# Reading a nanobody interface on an aldehyde-activating protein

The surface covered by this nanobody is built from a short helix, several strands and their neighbouring loops, and it offers a mixture of small side chains, hydrophobic groups and exposed backbone. It belongs to an aldehyde-activating protein from a Gammaproteobacteria bacterium, and the sequence shown may be a single domain of that protein.

Target sequence: MTKGTGGCRCGSIRYGCASDPSMVSFFYCRDCQKASGGPFCNYAVVPVAAVTIIKGQTQSYVVEAASGNTVRREFWGECGSQLFASNKNVFVLAVGSLDDAYGICLTIAIWLDSALPWAPIPDDVDHFRQNPPITLGT

Starting nanobody (VHH, 118 residues): QVQLVESGGGLVQAGGSLRLSCAASGSFSIIINMGWYRQAPGKQRDFLAVIIIDGDTLYADSVKGRFTISRDNAKNTAYLQMNSLKVEDTAVYYCAAKDLPEYHKTYWGQGTQVTVSS

A model of the two together, with the target as the first chain:
């Protein structure tokens, strides 16, 4: 049974995901704004164990937030697609990198304290000014 | 730190079966997934199957229904049962694994040859 698949814009990087997301978010933090080039990032939280590279090898960079937390962002440099982000507690897929995101249901909007005043914020999801308390699976 | 050793490869007639094993050893915390890939001469390495620590699996479409991945967590060993083998399954088969503290890194075995004759 195929679960989910995705990849970069040009097809050089392909991945599979064996689990459904536990959470799907819009992240309005400033780092997400700069990483995406938009008013937020759209991420699906999955266990890192569930994600497998089928084709290619991502490029990555690591940044340290003011809090001291480390964030790794994975992408493909030839086409610019963002694919994954992670820290010590969480691993996420960029929802836009999924082949079929039709069934994705947004659950949460996070870091609204940093949202641009004109950015759209969906009403029918949980709202947090900063990070929610997150308990991740395996 | 993680060392992977594949075994069980060899020569088999088309329509036959083989079972590959991959044992993880060395210094690691928790092997969070184990998977199988293959590479035929002159081709890119192809994904076949992966099993994660909770037992969930993912298969490439080309092998779905013919190949079955399983793992024995106590032995840190993954298995690939290959049935209904075809000549196009001829390749070097590689095991891959991730250790939780180094989740961004994939460890690879050295490979085992599988040859399917007609």
């Amino acid at each position: 049974m195929t679960k989910g698949t995705g990849g970069c814009r040009c097809g050089s990087i392909r991945y599979g995901c064996a689990s459904d997301p536990s959470m799907v978010s819009f992240f309005y933090c400033r780092d997400c704004q700069k990483a995406s080039g938009g008013p937020f990032c759209n991420y699906a939280v999955v266990p890192v164990a569930a994600v497998t590279i089928i084709k290619g090898q991502t490029q990555s960079y690591v940044v340290e937030a003011a809090s001291g937390n480390t964030v790794r962002r994975e992408f493909w440099g030839e086409c610019g697609s963002q694919l994954f982000a992670s820290n010590k507690n969480v691993f996420v897929l960029a929802v836009g990198s999924l082949d079929d995101a039709y069934g994705i249901c947004l659950t949460i909007a996070i870091w609204l304290d940093s949202a641009l005043p004109w950015a759209p914020i969906p009403d029918d999801v949980d709202h947090f000014r900063q990070n929610p308390p997150i308990t991740l699976g395996t | 730190q993680v060392q992977l050793v594949e075994s069980g490869g060899g020569l088999v007639q088309a329509g036959g079966s083989l079972r590959l094993s991959c044992a993880a050893s060395g210094s690691f915390s928790i092997i969070i997934n184990m998977g199988w890939y293959r590479q035929a001469p002159g081709k890119q390495r192809d994904f076949l199957a992966v099993i994660i620590i909770d037992g969930d699996t993912l298969y490439a479409d080309s092998v779905k229904g013919r190949f079955t991945i399983s793992r024995d967590n106590a032995k840190n060993t993954a298995y690939l049962q290959m049935n209904s083998l075809k000549v196009e399954d001829t390749a070097v088969y590689y095991c891959a694994a991730k250790d939780l503290p180094e989740y961004h890194k994939t460890y690879w075995g050295q490979g085992t040859q599988v040859t399917v004759s007609s």

Residues are numbered sequentially along each chain, without an antibody numbering scheme. All structures here are modelled, so every effect on binding is a prediction, not a measurement.

At the start, the binder's CDR1 meets the target's helix at Ala49 through Ile32 and Asn33. In CDR2, Ile52 lies against target Ala49 and Ala50, Val50 against target Thr52, and Leu58 against target Gly16. From the framework, Tyr37 hydrogen-bonds to the backbone of target Ile53, while Phe47 covers target Thr52 and Ile54. CDR3 brings Tyr103 to target Val48 and Ser86, and His104 to target Arg72.

Each trial makes one swap in the binder and is compared with the baseline, the highest-ranking design up to that point.

## The short helix and its neighbours

Trial 1 makes the swap I32N in CDR1, and the design ranks worse. Ile32 rests against target Ala49, whereas the asparagine variant has no reliably modelled binding position, so its contacts cannot be read. Asparagine is similar in size but polar, and an alanine methyl group offers its amide no hydrogen-bonding partner. The baseline keeps Ile32.

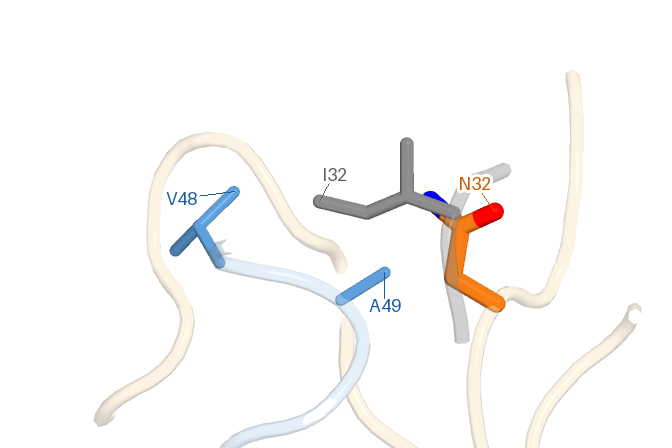
The I32N swap beside target Val48 and Ala49, with the old side chain in gray, the new one in orange and target residues in blue. Here and below, any dashes link polar atoms that lie close in one sampled model; the text goes by what most predictions agree on, which may be fewer bonds.

In trial 2, I52H in CDR2 is expected to hurt. The isoleucine covers target Ala49 and Ala50, and with histidine the placement of the nanobody becomes uncertain. A flat, polar ring is probably a poor substitute for a branched hydrocarbon against these methyl groups. Ile52 stays.

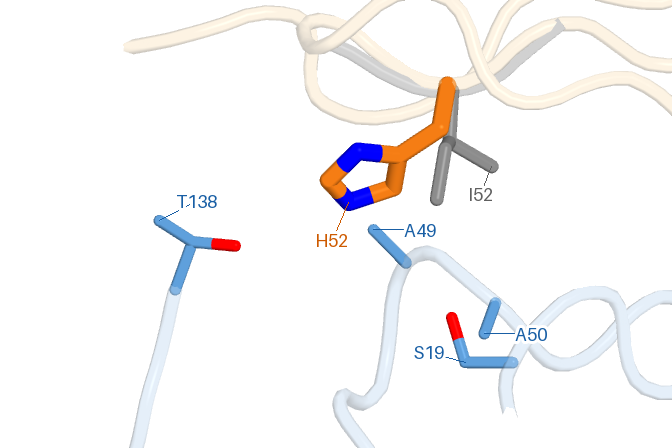
The I52H variant laid onto the earlier design's pose, near target Ser19, Ala49, Ala50 and Thr138.

Trial 3 tries Y103L in CDR3, and the predicted effect is negative. Tyr103 lies against target Val48 and Ser86 and also hydrogen-bonds to that serine. The leucine variant yields no dependable model of the complex. Leucine is hydrophobic, but it lacks the ring's reach and the hydroxyl, which suggests that hydrophobicity alone is not enough here.

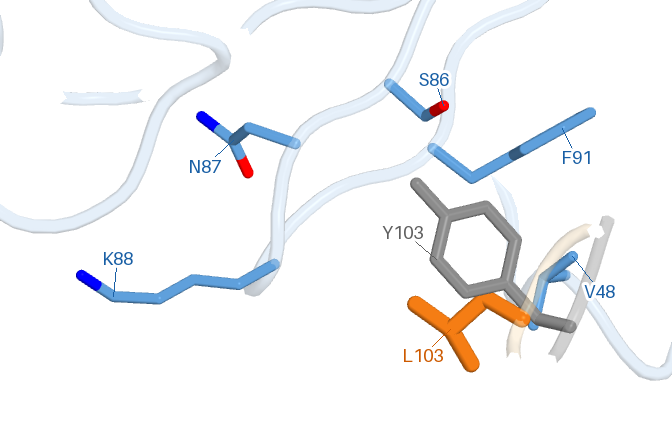
The Y103L swap among target Val48, Ser86, Asn87, Lys88 and Phe91.

With Y103E, trial 4 is predicted to bind more weakly than the baseline. The tyrosine's contacts with target Val48 and Ser86 again give way to an uncertain arrangement. Glutamate could in principle accept a hydrogen bond from serine, but it would bring a charge next to a valine and provide no aromatic surface.

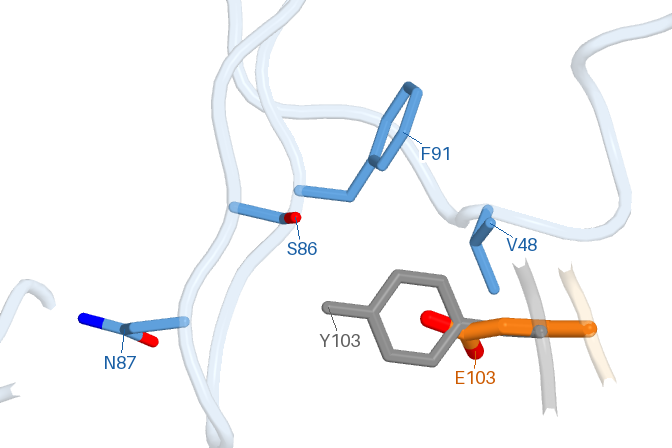
The Y103E swap with target Val48, Ser86, Asn87 and Phe91.

Trial 5, Y103D, also ranks worse. Aspartate is shorter still, and no trustworthy binding position emerges to replace the one in which tyrosine spans target Val48 and Ser86. Together, these swaps suggest that the site suits a large ring with a polar tip, although they do not separate the value of the ring from that of the hydroxyl. The baseline retains Tyr103.

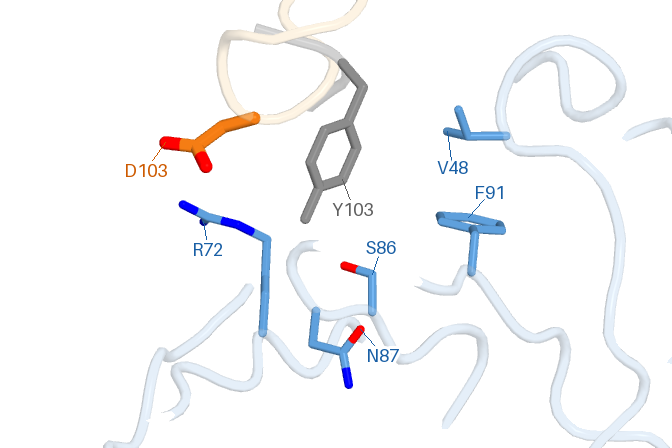
The Y103D variant laid onto the earlier design's pose, with target Val48, Arg72, Ser86, Asn87 and Phe91.

## CDR2 and the target's N-terminal segment

Trial 6 introduces T57W in CDR2, and the modelled interface improves greatly. Thr57 only grazes target Lys3 and Ala18. Tryptophan settles against Lys3, and the binder's neighbouring Leu58 gains contact with that lysine too. Lysine carries a long hydrocarbon stem beneath its charged tip, and a broad indole ring is well suited to lie along it. The gain plausibly comes from turning a marginal contact into a substantial one. Trp57 joins the baseline.

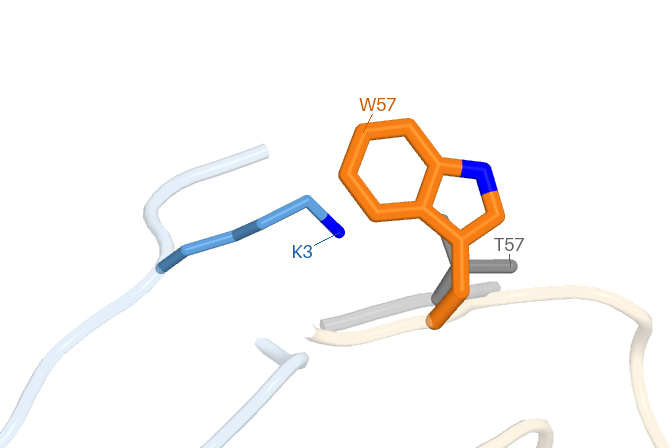
The T57W swap next to target Lys3.

Next door, L58F in trial 7 ranks far worse. In the new baseline, Leu58 touches target Lys3, Gly16, Cys17 and Ala18, but the phenylalanine variant cannot be placed with confidence. Glycine has no side chain, so the leucine lies close to the target's backbone, where there may be little room for a rigid ring. Leu58 is kept.

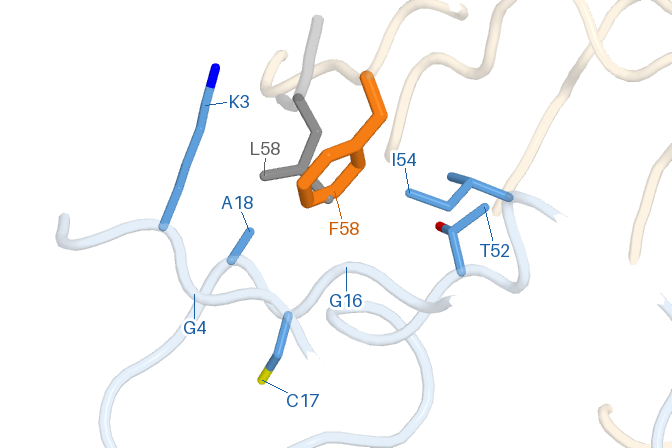
The L58F swap with target Lys3, Gly4, Gly16, Cys17, Ala18, Thr52 and Ile54.

## Around target Ala49 and Ser19

Trial 8 returns to CDR1 with N33L, and the predicted effect is strongly negative. Asn33 hydrogen-bonds to the backbone of target Ala49, and the leucine variant has no well-defined bound position. Leucine roughly matches asparagine in shape, but its side chain cannot form that bond. A likely cost is a backbone polar group that is covered yet left without a partner. Asn33 remains.

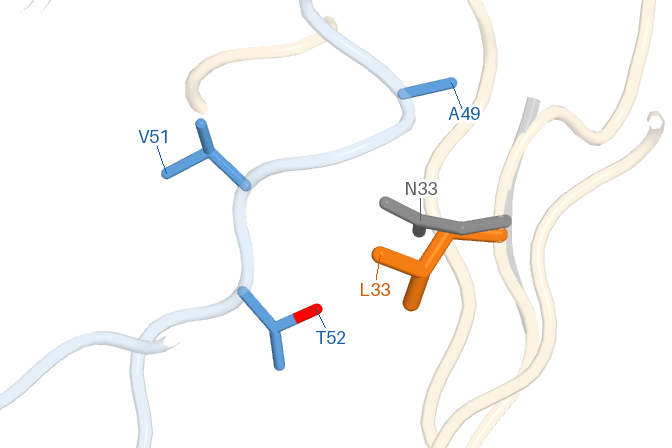
The N33L swap near target Ala49, Val51 and Thr52.

In trial 9, D56R in CDR2 leaves the ranking essentially unchanged. Asp56 touches target Met1, while arginine instead hydrogen-bonds to target Ser19. One contact is traded for another, and the indifference to a charge reversal suggests a position with access to solvent. The baseline keeps Asp56.

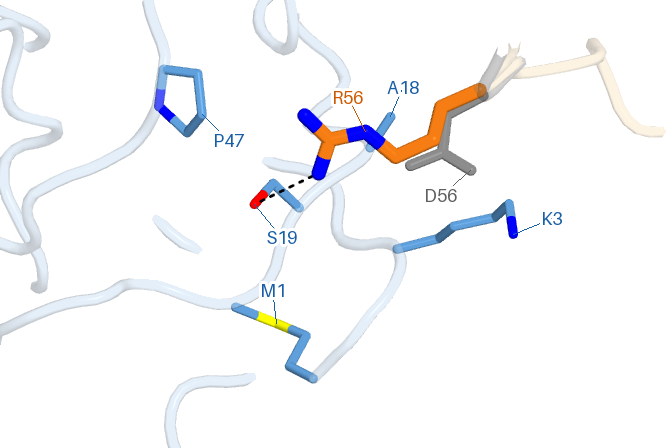
The D56R swap with target Met1, Lys3, Ala18, Ser19 and Pro47.

Trial 10 tests I32F, which is predicted to bind much more weakly. In place of the isoleucine's contact with target Ala49, there is no reliable picture of the complex. Phenylalanine preserves hydrophobic character but is larger and flatter. Since the polar asparagine also ranks below isoleucine, this spot appears to need both a nonpolar surface and a compact shape. Ile32 is retained.

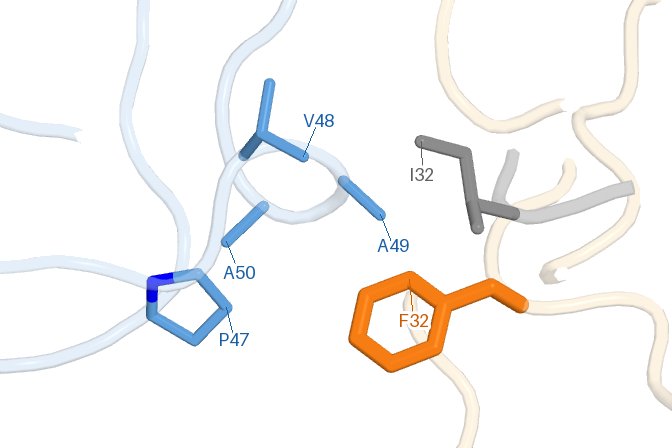
The I32F swap beside target Pro47, Val48, Ala49 and Ala50.

## The strands around target Gly16 and Thr52

Trial 11 makes the swap V50F in CDR2, and it is expected to help. The binder's Val50 reaches only target Thr52. Phenylalanine keeps that contact and extends to target Gly16, Cys17, Ala18, Ala50 and Val51, apparently filling space that valine leaves empty.

The surroundings adjust as well. Binder Ile32 gains target Val48, and binder Asp56 now touches target Ala18 and hydrogen-bonds to target Ser19. Meanwhile, binder Phe47 loses target Thr52, and binder Leu58 loses target Lys3 and Cys17. The ranking reflects this whole rearrangement, and Phe50 enters the baseline alongside Trp57.

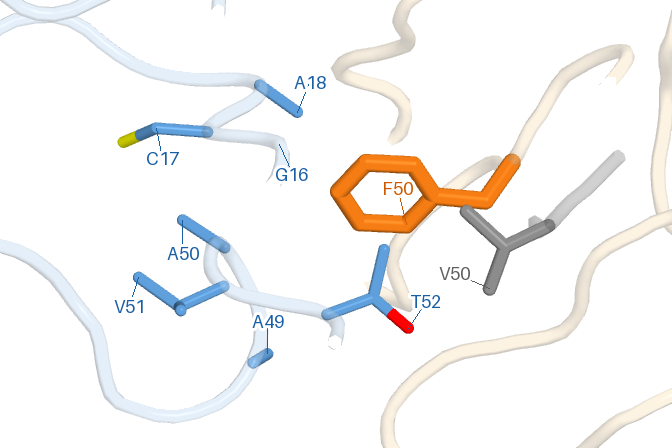
The V50F swap among target Gly16, Cys17, Ala18, Ala49, Ala50, Val51 and Thr52.

Trial 12 adds a hydroxyl to that ring with F50Y, and the modelled interface deteriorates. Tyrosine forms hydrogen bonds to the backbone of target Gly16, Cys17, Ala18 and Ala50, but gives up the phenylalanine's packing against Cys17 and Val51. Elsewhere, binder Trp57 loses its packing against target Lys3, and binder Leu58 loses target Ala18.

Accommodating the hydroxyl may shift CDR2 away from its other partners, and burying a polar group also carries the cost of stripping away water. New hydrogen bonds therefore need not mean a net gain. Phe50 stays.

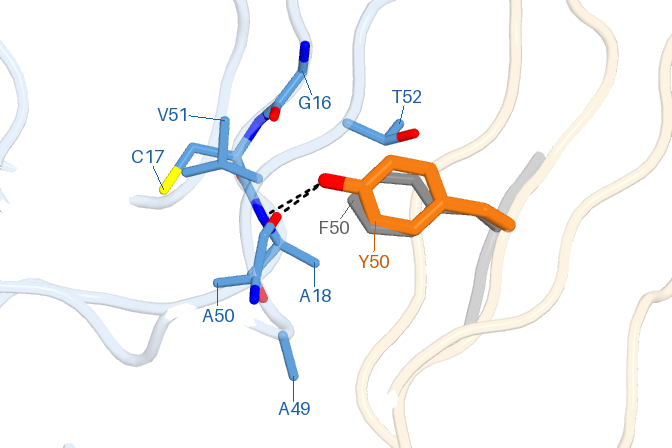
The F50Y swap with target Gly16, Cys17, Ala18, Ala49, Ala50, Val51 and Thr52.

For K98I in CDR3, trial 13, the predicted effect is neutral. Lysine just brushes target Val51, and isoleucine makes similarly faint contact with target Thr52. Binder His104 gains a hydrogen bond to target Arg72, while binder Ile32 loses target Val48 and binder Phe50 loses target Val51. These changes may offset each other, and neither side chain at position 98 engages the target much. The baseline keeps Lys98.

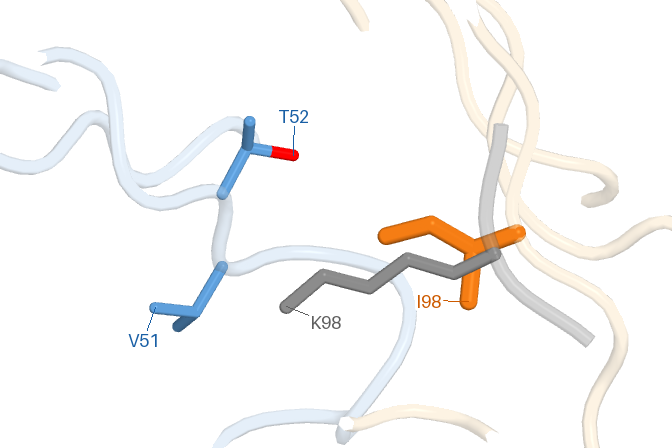
The K98I swap near target Val51 and Thr52.

Trial 14, F50P, ranks far worse. The phenylalanine bridges the target's Gly16 to Ala18 and Ala50 to Thr52 segments, whereas the proline variant has no credible binding position. Proline is too small to span that space. It also restricts the backbone and lacks an amide hydrogen, so it may disturb the nanobody's own structure. Phe50 is carried forward.

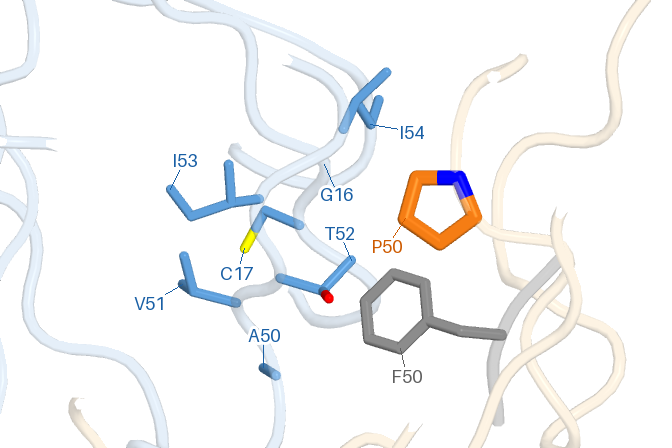
The F50P variant laid onto the earlier design's pose, with target Gly16, Cys17 and Ala50 through Ile54.

In trial 15, L58W is expected to hurt badly. Leu58 now sits against target Gly4, Gly16 and Ala18, and with tryptophan the model of the complex becomes unreliable. As with phenylalanine at this position, a bulky ring probably fits poorly so close to the target's backbone. The leucine remains.

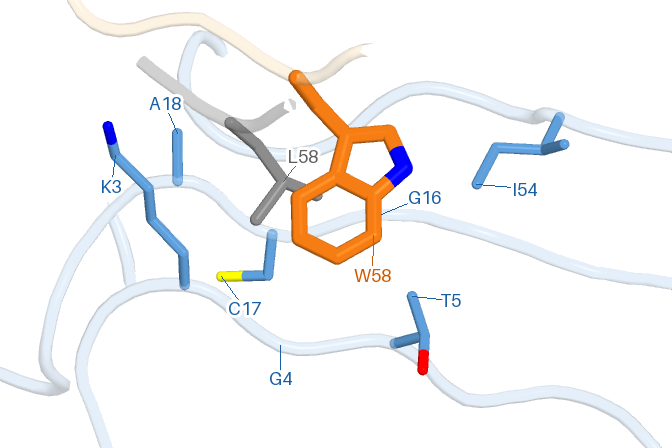
The L58W swap with target Lys3, Gly4, Thr5, Gly16, Cys17, Ala18 and Ile54.

Trial 16 tries L58Y, and the design is predicted to bind far more weakly. Tyrosine keeps the leucine's contact with target Gly4 and reaches Thr5, but leaves Gly16 and Ala18. Binder Trp57 also loses its packing against target Lys3, and binder Ile32 loses target Val48. The ring seems to be pushed out of the leucine's niche, disturbing other contacts as it moves, which fits the results for the other aromatic swaps here. Leu58 stays.

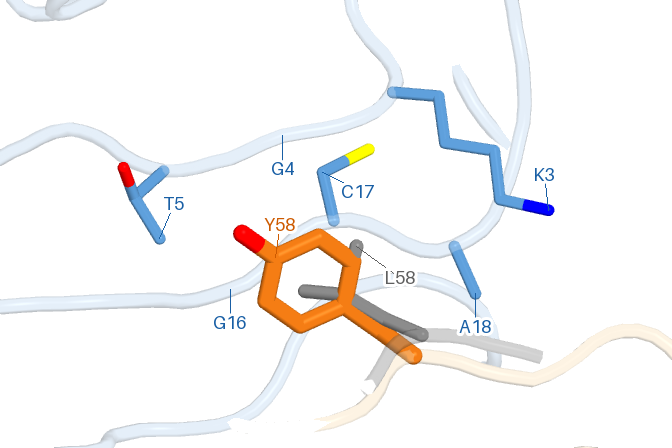
The L58Y swap with target Lys3, Gly4, Thr5, Gly16, Cys17 and Ala18.

## The whole complex

The best design overall is the one from trial 11, carrying V50F/T57W. It ranks far better than the starting nanobody, and its interface is predicted with confidence.

Final sequence: QVQLVESGGGLVQAGGSLRLSCAASGSFSIIINMGWYRQAPGKQRDFLAFIIIDGDWLYADSVKGRFTISRDNAKNTAYLQMNSLKVEDTAVYYCAAKDLPEYHKTYWGQGTQVTVSS

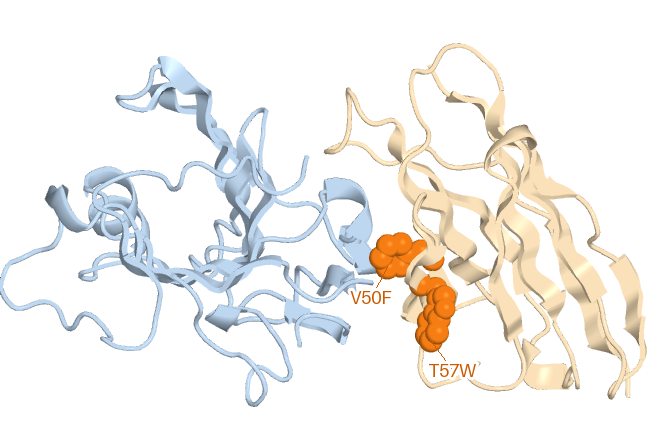
The whole final complex, with the target in pale blue, the binder in pale orange and the side chains changed by V50F/T57W as orange spheres.

## What this target wants from a binder

The predictions favor aromatic rings at specific binder positions. Phe50 bridges the target's Gly16 to Ala18 and Ala50 to Thr52 segments. Trp57 lies against target Lys3 and, in the final model, also makes a backbone hydrogen bond to it. Tyr103 covers target Val48, Ser86 and Phe91 while hydrogen-bonding to the serine.

Where the fit appears close, they favor branched aliphatic side chains on the binder: Ile32 and Ile52 against the target's short helix, and Leu58 over target Gly4, Gly16 and Ala18. They also favor binder Asn33 as a polar partner for the backbone of target Ala49. Framework Tyr37 and Phe47 contact target Ile53 and Ile54 respectively, though neither is varied here. Binder positions 56 and 98 look tolerant, on the evidence of one swap each.

In the binder, the predictions argue against aromatic rings at 32 and 58, polar replacements at 32 and 52, leucine at 33, tyrosine or proline at 50, and leucine or an acidic residue at 103. Added bulk is favored where there appears to be open surface to cover, provided the neighbouring contacts largely stay in place.